Designing a minibinder against acyl carrier protein

A serine at the start of a helix, in the motif where acyl carrier proteins typically carry their phosphopantetheine arm, marks the site explored here. The target is an acyl carrier protein from Pseudomonadota, and the binder is a helical miniprotein of 72 residues. All structures and outcomes are computed, and none is measured.

Target sequence: MTNEEQSRTDIRRFVLEDLLLNDAASMPKDDESFLDTGTIDSTGVLEIVMFLEQSYKFKVLDRELVPENLDSIDRLVDFVKRKTHAA

Starting binder sequence: SVSPLKERLSEAFFRIVNGEDLDDEEAVEKARRFAILLKMHIERSNLSPEDREVLEEMIELMEEYIEEKESQ

In silico complex, binder last:
């Protein structure tokens, strides 16, 4: 399993299990906006940020708290890839 | 008659301020990040006037909390 496939699996699991409490009918598609669809609100996005820092051992900077990094599963996967490839 | 968004945001604020055995530094950092994410949320184009007002109120509360703690 590639690092990208693993991070996508980890993020999907966190969203489903910890934020949606296993309500699979509410699970967003990977390209769907959390905030525009209302599936995950800003409290959920805060929890996601803390999960990423703990799981991948990087800090999320205040200026990185933007929709381009955080507002869908696809964006989170890409953000993790960038942060862990910061060489 | 409270909106679902207001309910969730109010509970999150309460947990930062009053709950979870967070020390003051941890609570302030969580509050600061939450305020930034609330400002990100409020920039979405499809907010009802009610939800926009809720987000504005929560941003104010969070910033007041941060100011109070940083002044100690």
């Amino acid at each position: 399993m590639t690092n990208e496939e693993q991070s996508r699996t980890d993020i999907r699991r966190f969203v489903l299990e910890d934020l949606l409490l296993n309500d699979a009918a509410s699970m967003p598609k990977d390209d769907e906006s959390f905030l525009d669809t209302g599936t995950i609100d800003s409290t959920g996005v805060l929890e996601i940020v803390m999960f990423l820092e703990q799981s991948y051992k990087f800090k999320v900077l205040d200026r990185e708290l933007v929709p381009e990094n955080l507002d869908s599963i696809d964006r989170l996967v890409d953000f993790v890839k960038r942060k862990t490839h910061a060489a | 008659s409270v909106s679902p968004l207001k309910e969730r945001l109010s509970e999150a604020f309460f947990r930062i301020v009053n709950g979870e055995d967070l020390d003051d530094e941890e609570a302030v950092e969580k509050a600061r990040r939450f305020a930034i994410l609330l400002k990100m949320h409020i920039e979405r184009s499809n907010l009802s006037p009610e939800d926009r007002e809720v987000l504005e109120e929560m941003i104010e509360l969070m910033e007041e909390y941060i100011e109070e703690k940083e002044s100690q």

The binder's second helix lies beside that serine, target S42, and its first helix adds contacts nearby. Each mutant is built on and compared with the current lead, initially the starting design. Residues belong to the binder unless identified as the target's.

What happens when R8K is combined with L37T? R8 forms a salt bridge with target D41, and L37 rests against target V45, L46 and L65. The mutant ranks far worse. K8 keeps the salt bridge, but T37 only grazes target S42, V45 and L46. The likelier cause is L37T, since a short, polar threonine covers this hydrophobic patch poorly.

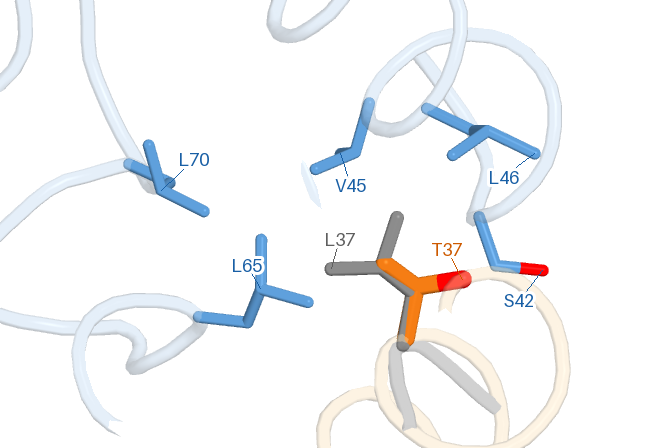
L37T is shown with the old side chain in gray, the new one in orange, and target residues including V45, L46 and L65 in blue. These views use one predicted model apiece and draw its polar contacts as dashes; the description keeps to bonds found in a majority of the models.

How does A12N fare with L37F? A12, on the first helix, touches target T43, while L37 occupies the hydrophobic patch. This mutant is expected to be a much weaker binder. It cannot be placed reliably on the target, so its contacts are unknown. The phenyl ring may be too bulky for the patch, though the asparagine could also contribute.

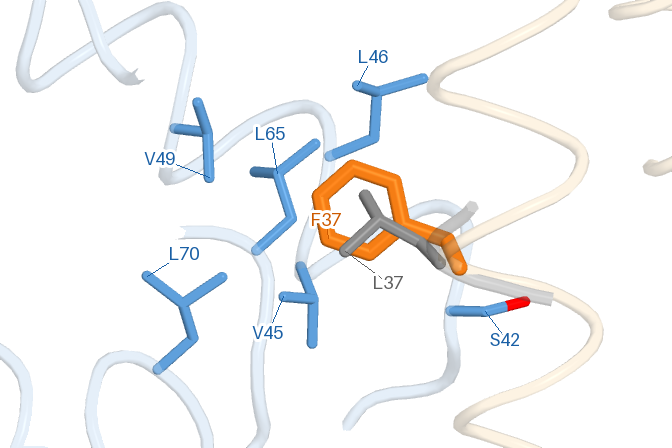
L37F is shown with target V45, L46, V49, L65 and L70.

What comes of A12S with F34K? A12 meets target T43, and F34, on the second helix, lies across target S42, T43 and L46. The pair ranks far worse. S12 hardly reaches target T43, while K34 hydrogen-bonds to it but leaves target L46. H41 also loses its hydrogen bond to target S42. A polar contact probably cannot replace the nonpolar surface that the ring supplies.

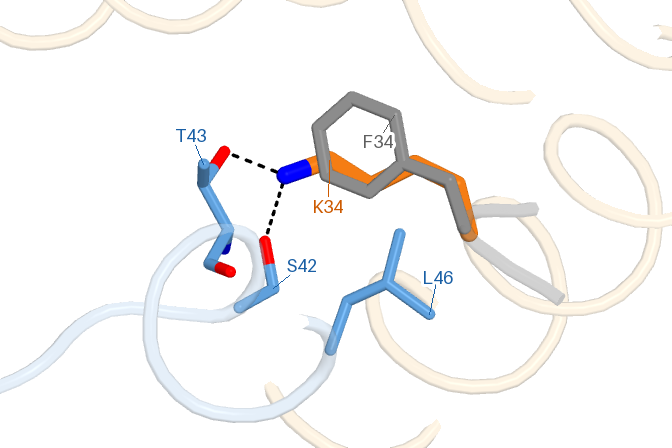
F34K appears beside target S42, T43 and L46.

What about A12V with R44I? A12 contacts target T43, while R44, near the end of the second helix, leans on target L35 and forms salt bridges with target D36 and D71. The mutant ranks better and becomes the current lead. V12 stays against target T43, and I44 meets target L35, P67 and D71. Nonpolar packing may outweigh exposed salt bridges here, although either substitution could supply the gain.

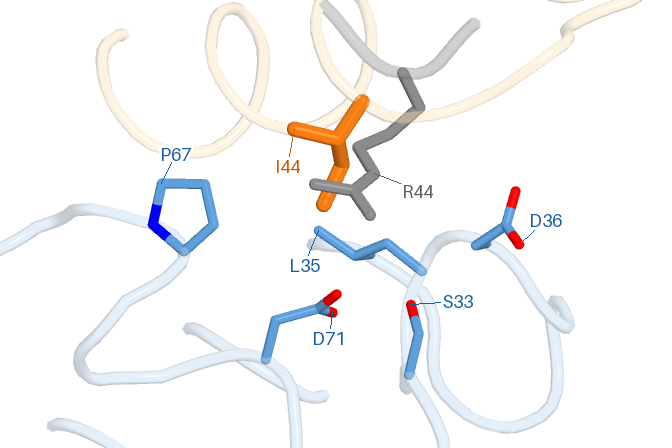
R44I is shown among target L35, D36, P67 and D71.

How do E29K and F34Y affect the design? E29 forms a salt bridge with target K59, and F34 covers target T43 and L46. The result is expected to be a far weaker binder. K29 finds no lasting partner, while Y34 keeps the ring's contacts and hydrogen-bonds to target T43. Reversing the charge near a target lysine is a plausible cause, but the added hydroxyl may carry its own cost.

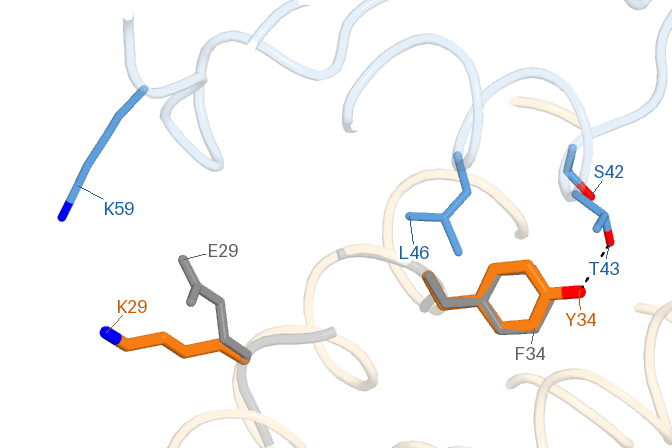
F34Y and E29K are shown with target T43, L46 and K59.

What follows from R33K with H41E? R33 pairs with target E53, hydrogen-bonds to the backbone of target V60 and touches target L65, but sits near the positive target K59. H41 contacts target L35, D41 and S42, hydrogen-bonding to the serine. This mutant is expected to be a stronger binder, and both substitutions are carried forward. K33 keeps the contacts with target V60 and L65, pairs with target D62 instead, and avoids target K59. E41 hydrogen-bonds to both the side chain and backbone of target S42, despite the like charge of target D41 nearby. A carboxylate suits the exposed backbone amides at the start of a helix, so this, the relief of repulsion at position 33, or both may explain the gain.

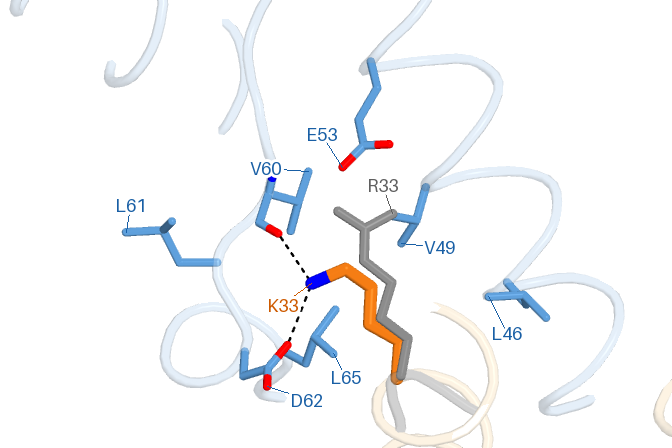
R33K is shown with target E53, V60, D62 and L65.

Where does F34Y with L37V leave the design? F34 lies on target T43 and L46, and L37 on target V45, L46 and L65. The mutant ranks worse than the current lead. Y34 again hydrogen-bonds to target T43, while V37 touches target S42, V45 and L65 but misses target L46. V12 also loses target T43. Valine's shorter reach may matter, though tyrosine cannot be excluded as a cause.

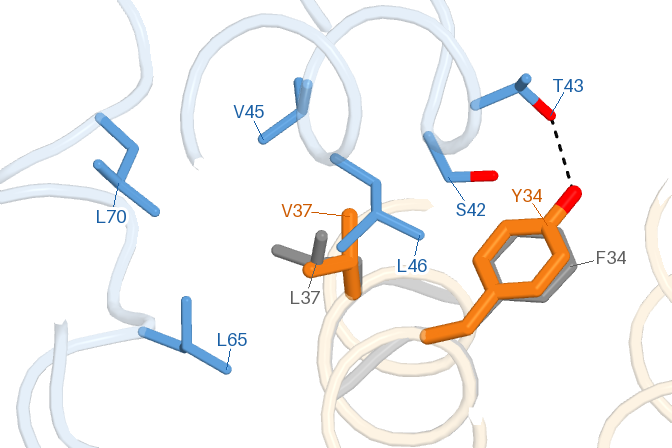
L37V and F34Y appear with target T43, V45, L46 and L65.

What do N46D and L47P do? N46 and L47 sit in the loop after the second helix, without persistent target contacts. The ranking stays about the same, and neither substitution is kept. The new residues also stay clear of the target, which probably explains the tolerance. S45 loses its hydrogen bond to the backbone of target L35, while K30 gains contact with target L46.

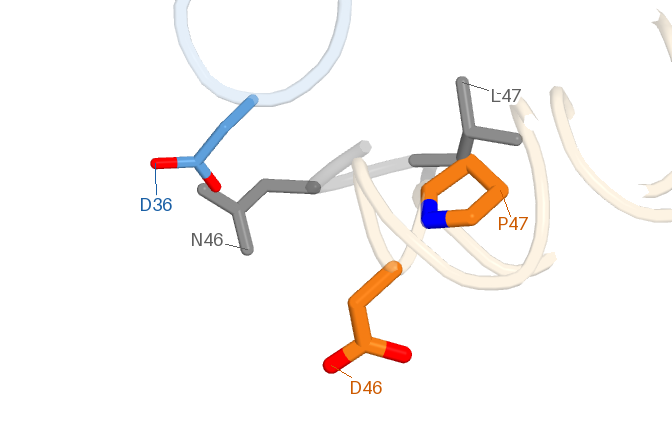
N46D and L47P are shown with target D36.

How does L38I with I44F compare? L38 only brushes target S42, while I44 rests on target L35, D36 and P67. This mutant ranks about level with the current lead, which stays in place. I38 remains marginal, and F44 retains target L35 and P67. Position 44 seems to have room for different hydrophobic shapes.

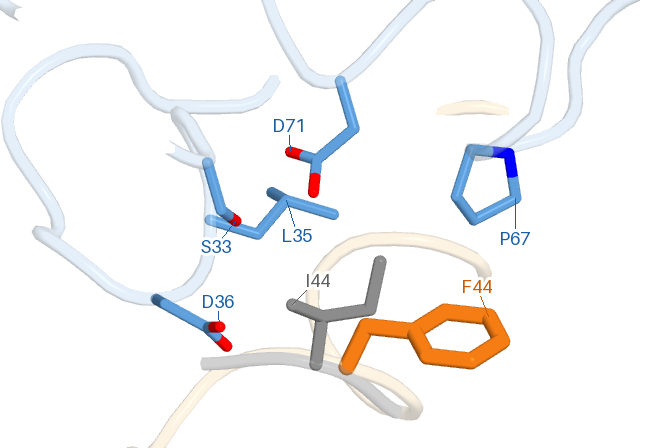
I44F appears among target L35, D36, P67 and D71.

What if K30F, F34M and L38V come together? K30 touches target M50, F34 covers target T43 and L46, and L38 skims target S42. A weaker binder is expected. F30 still meets target M50, M34 contacts target S42, T43 and L46, and V38 stays peripheral. With the old contacts preserved, they do not explain the decline.

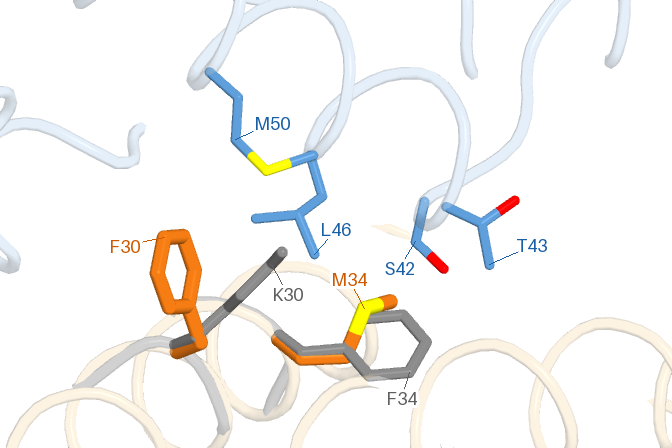
F34M and K30F are shown with target T43, L46 and M50.

What is the effect of F34N, L37Q and I44K? F34 and L37 together cover target T43, V45, L46 and L65, while I44 meets target L35, D36 and P67. The mutant ranks far worse. No dependable bound arrangement emerges. Making all these side chains polar probably removes much of the hydrophobic surface that seats the helix.

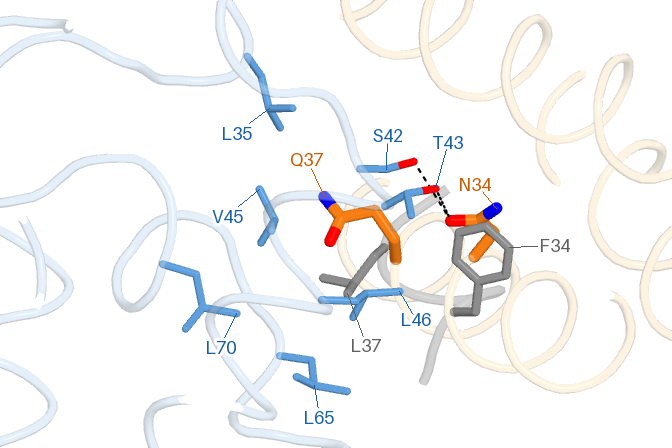
L37Q and F34N appear with target T43, V45, L46 and L65.

How does the design respond to L37Y with E41Y? L37 sits against target V45, L46 and L65, and E41 hydrogen-bonds to target S42. It is expected to become a much weaker binder. Its position on the target is uncertain, so any reason is tentative: the rings may crowd the interface, and the carboxylate beside the serine is gone.

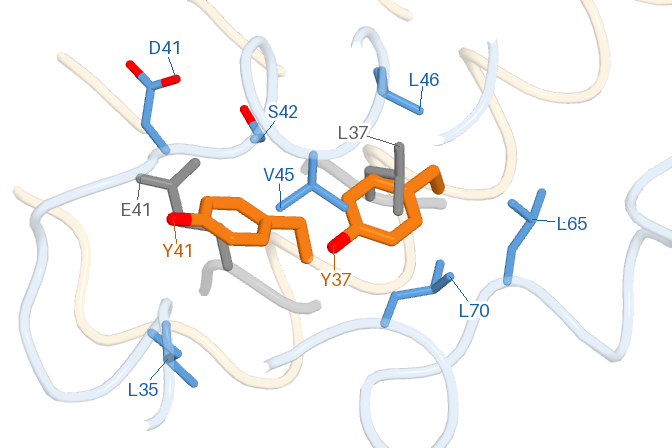
L37Y and E41Y are shown with target D41, S42, V45, L46 and L65.

What results from R32L, M40F and E41T? R32 lightly touches target D62, M40 nestles against target L35, L65, V66 and P67, and E41 engages target S42. This combination ranks far worse. The model gives no trustworthy placement. A rigid ring may fit less well than flexible methionine, and threonine may be too short to replace glutamate, but these effects cannot be separated.

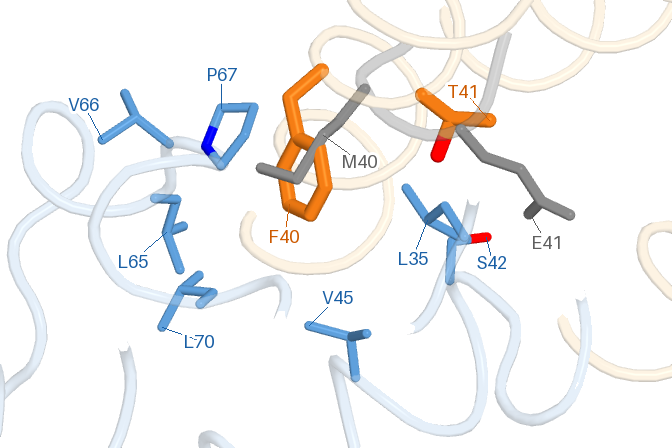
M40F and E41T appear with target L35, S42, L65, V66 and P67.

And E41Q with I44R and S45G? E41 hydrogen-bonds to target S42, I44 lies on target L35, D36 and P67, and S45 hydrogen-bonds to the backbone of target L35. The mutant ranks worse. Q41 keeps the bonds to the serine. R44 regains salt bridges with target D36 and D71 and hydrogen-bonds to target S33, but leaves target P67, while G45 has no stable contact. Lost nonpolar packing, the missing charge at position 41 or glycine's tendency to loosen helices could each contribute.

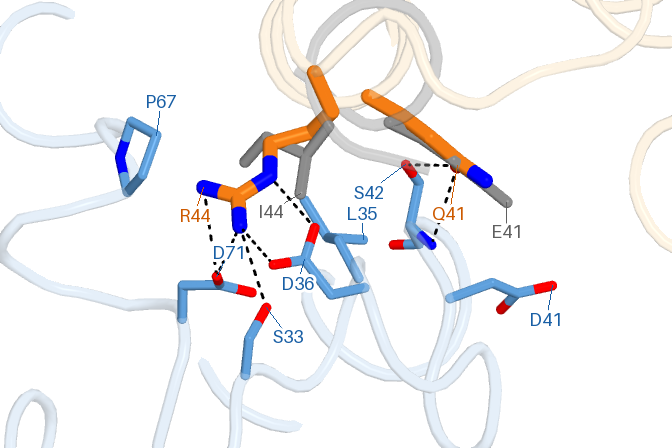
I44R and E41Q are shown with target S33, D36, S42, P67 and D71.

What do S45A, L47P and M58Y bring? S45 hydrogen-bonds to the backbone of target L35, while L47 in the loop and M58 on the third helix have no sustained target contact. The mutant is expected to be a stronger binder and becomes the current lead. A45 just brushes target L35 and D36, and P47 and Y58 stay off the target. Elsewhere, K30 gains target L46 and R8 loses a hydrogen bond to target T43. These contacts do not readily explain the gain, which may come from the binder's own fold.

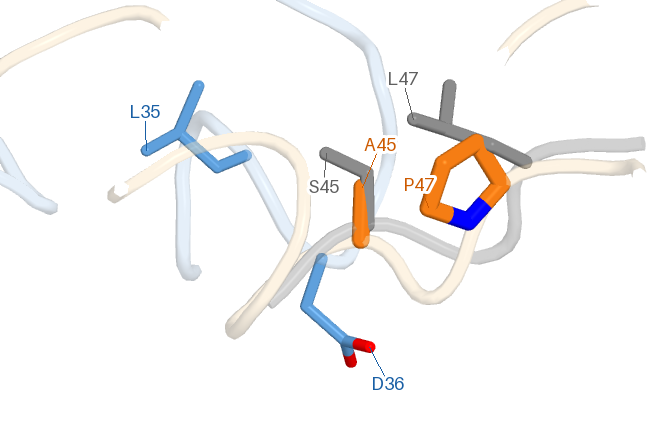
S45A and L47P are shown with target L35 and D36.

How does R32Q with L37M turn out? In the current lead, R32 forms a salt bridge with target D62, and L37 contacts target V45, L46 and L65. The pair ranks far worse. Q32 scarcely reaches target D62. M37 keeps leucine's partners and adds target L70, but K30 loses target L46 and M50. The lost salt bridge may be responsible, or the longer methionine may shift the helix.

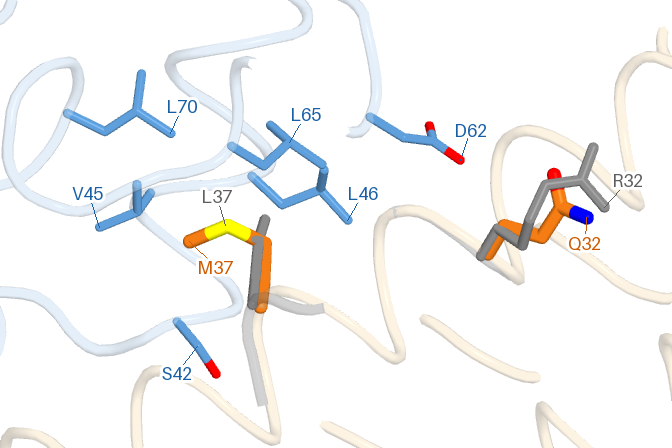
L37M and R32Q appear with target V45, L46, D62, L65 and L70.

The best design overall carries A12V, R33K, H41E, R44I, S45A, L47P and M58Y. It ranks far better than the start, and its interface is predicted with confidence.

Final binder sequence: SVSPLKERLSEVFFRIVNGEDLDDEEAVEKARKFAILLKMEIEIANPSPEDREVLEEYIELMEEYIEEKESQ

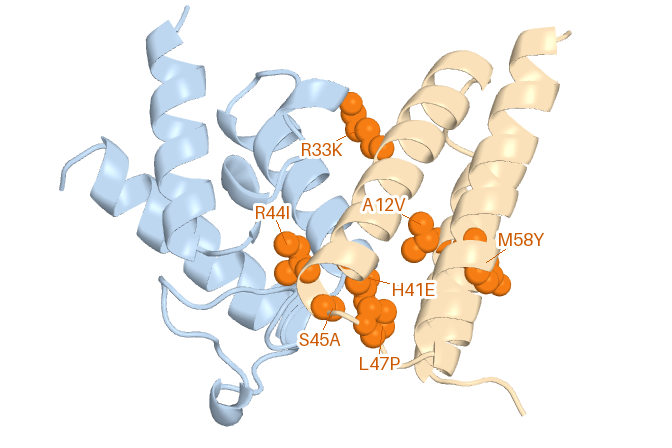
The whole final complex shows the target in pale blue and the binder in pale orange, with side chains that differ from the start as orange spheres.

What does this target want from a binder? The predictions favor a helix with a closely fitted hydrophobic face: F34 against target T43 and L46, L37 against target V45, L46 and L65, and M40 against target L35, L65, V66 and P67. Position 44 extends that face with isoleucine or phenylalanine, and V12 supports it from the first helix.

Around this face, they favor E41 hydrogen-bonding to target S42, and complementary charges: K33 and R32 toward target D62, E29 toward target K59, R8 toward target D41, and R15 toward target E47. They argue against making the hydrophobic face polar, adding rings at its center, or placing positive charge near target K59. Every mutant that replaces F34 or L37 ranks worse, though always alongside other substitutions, so the predictions favor keeping phenylalanine and leucine there.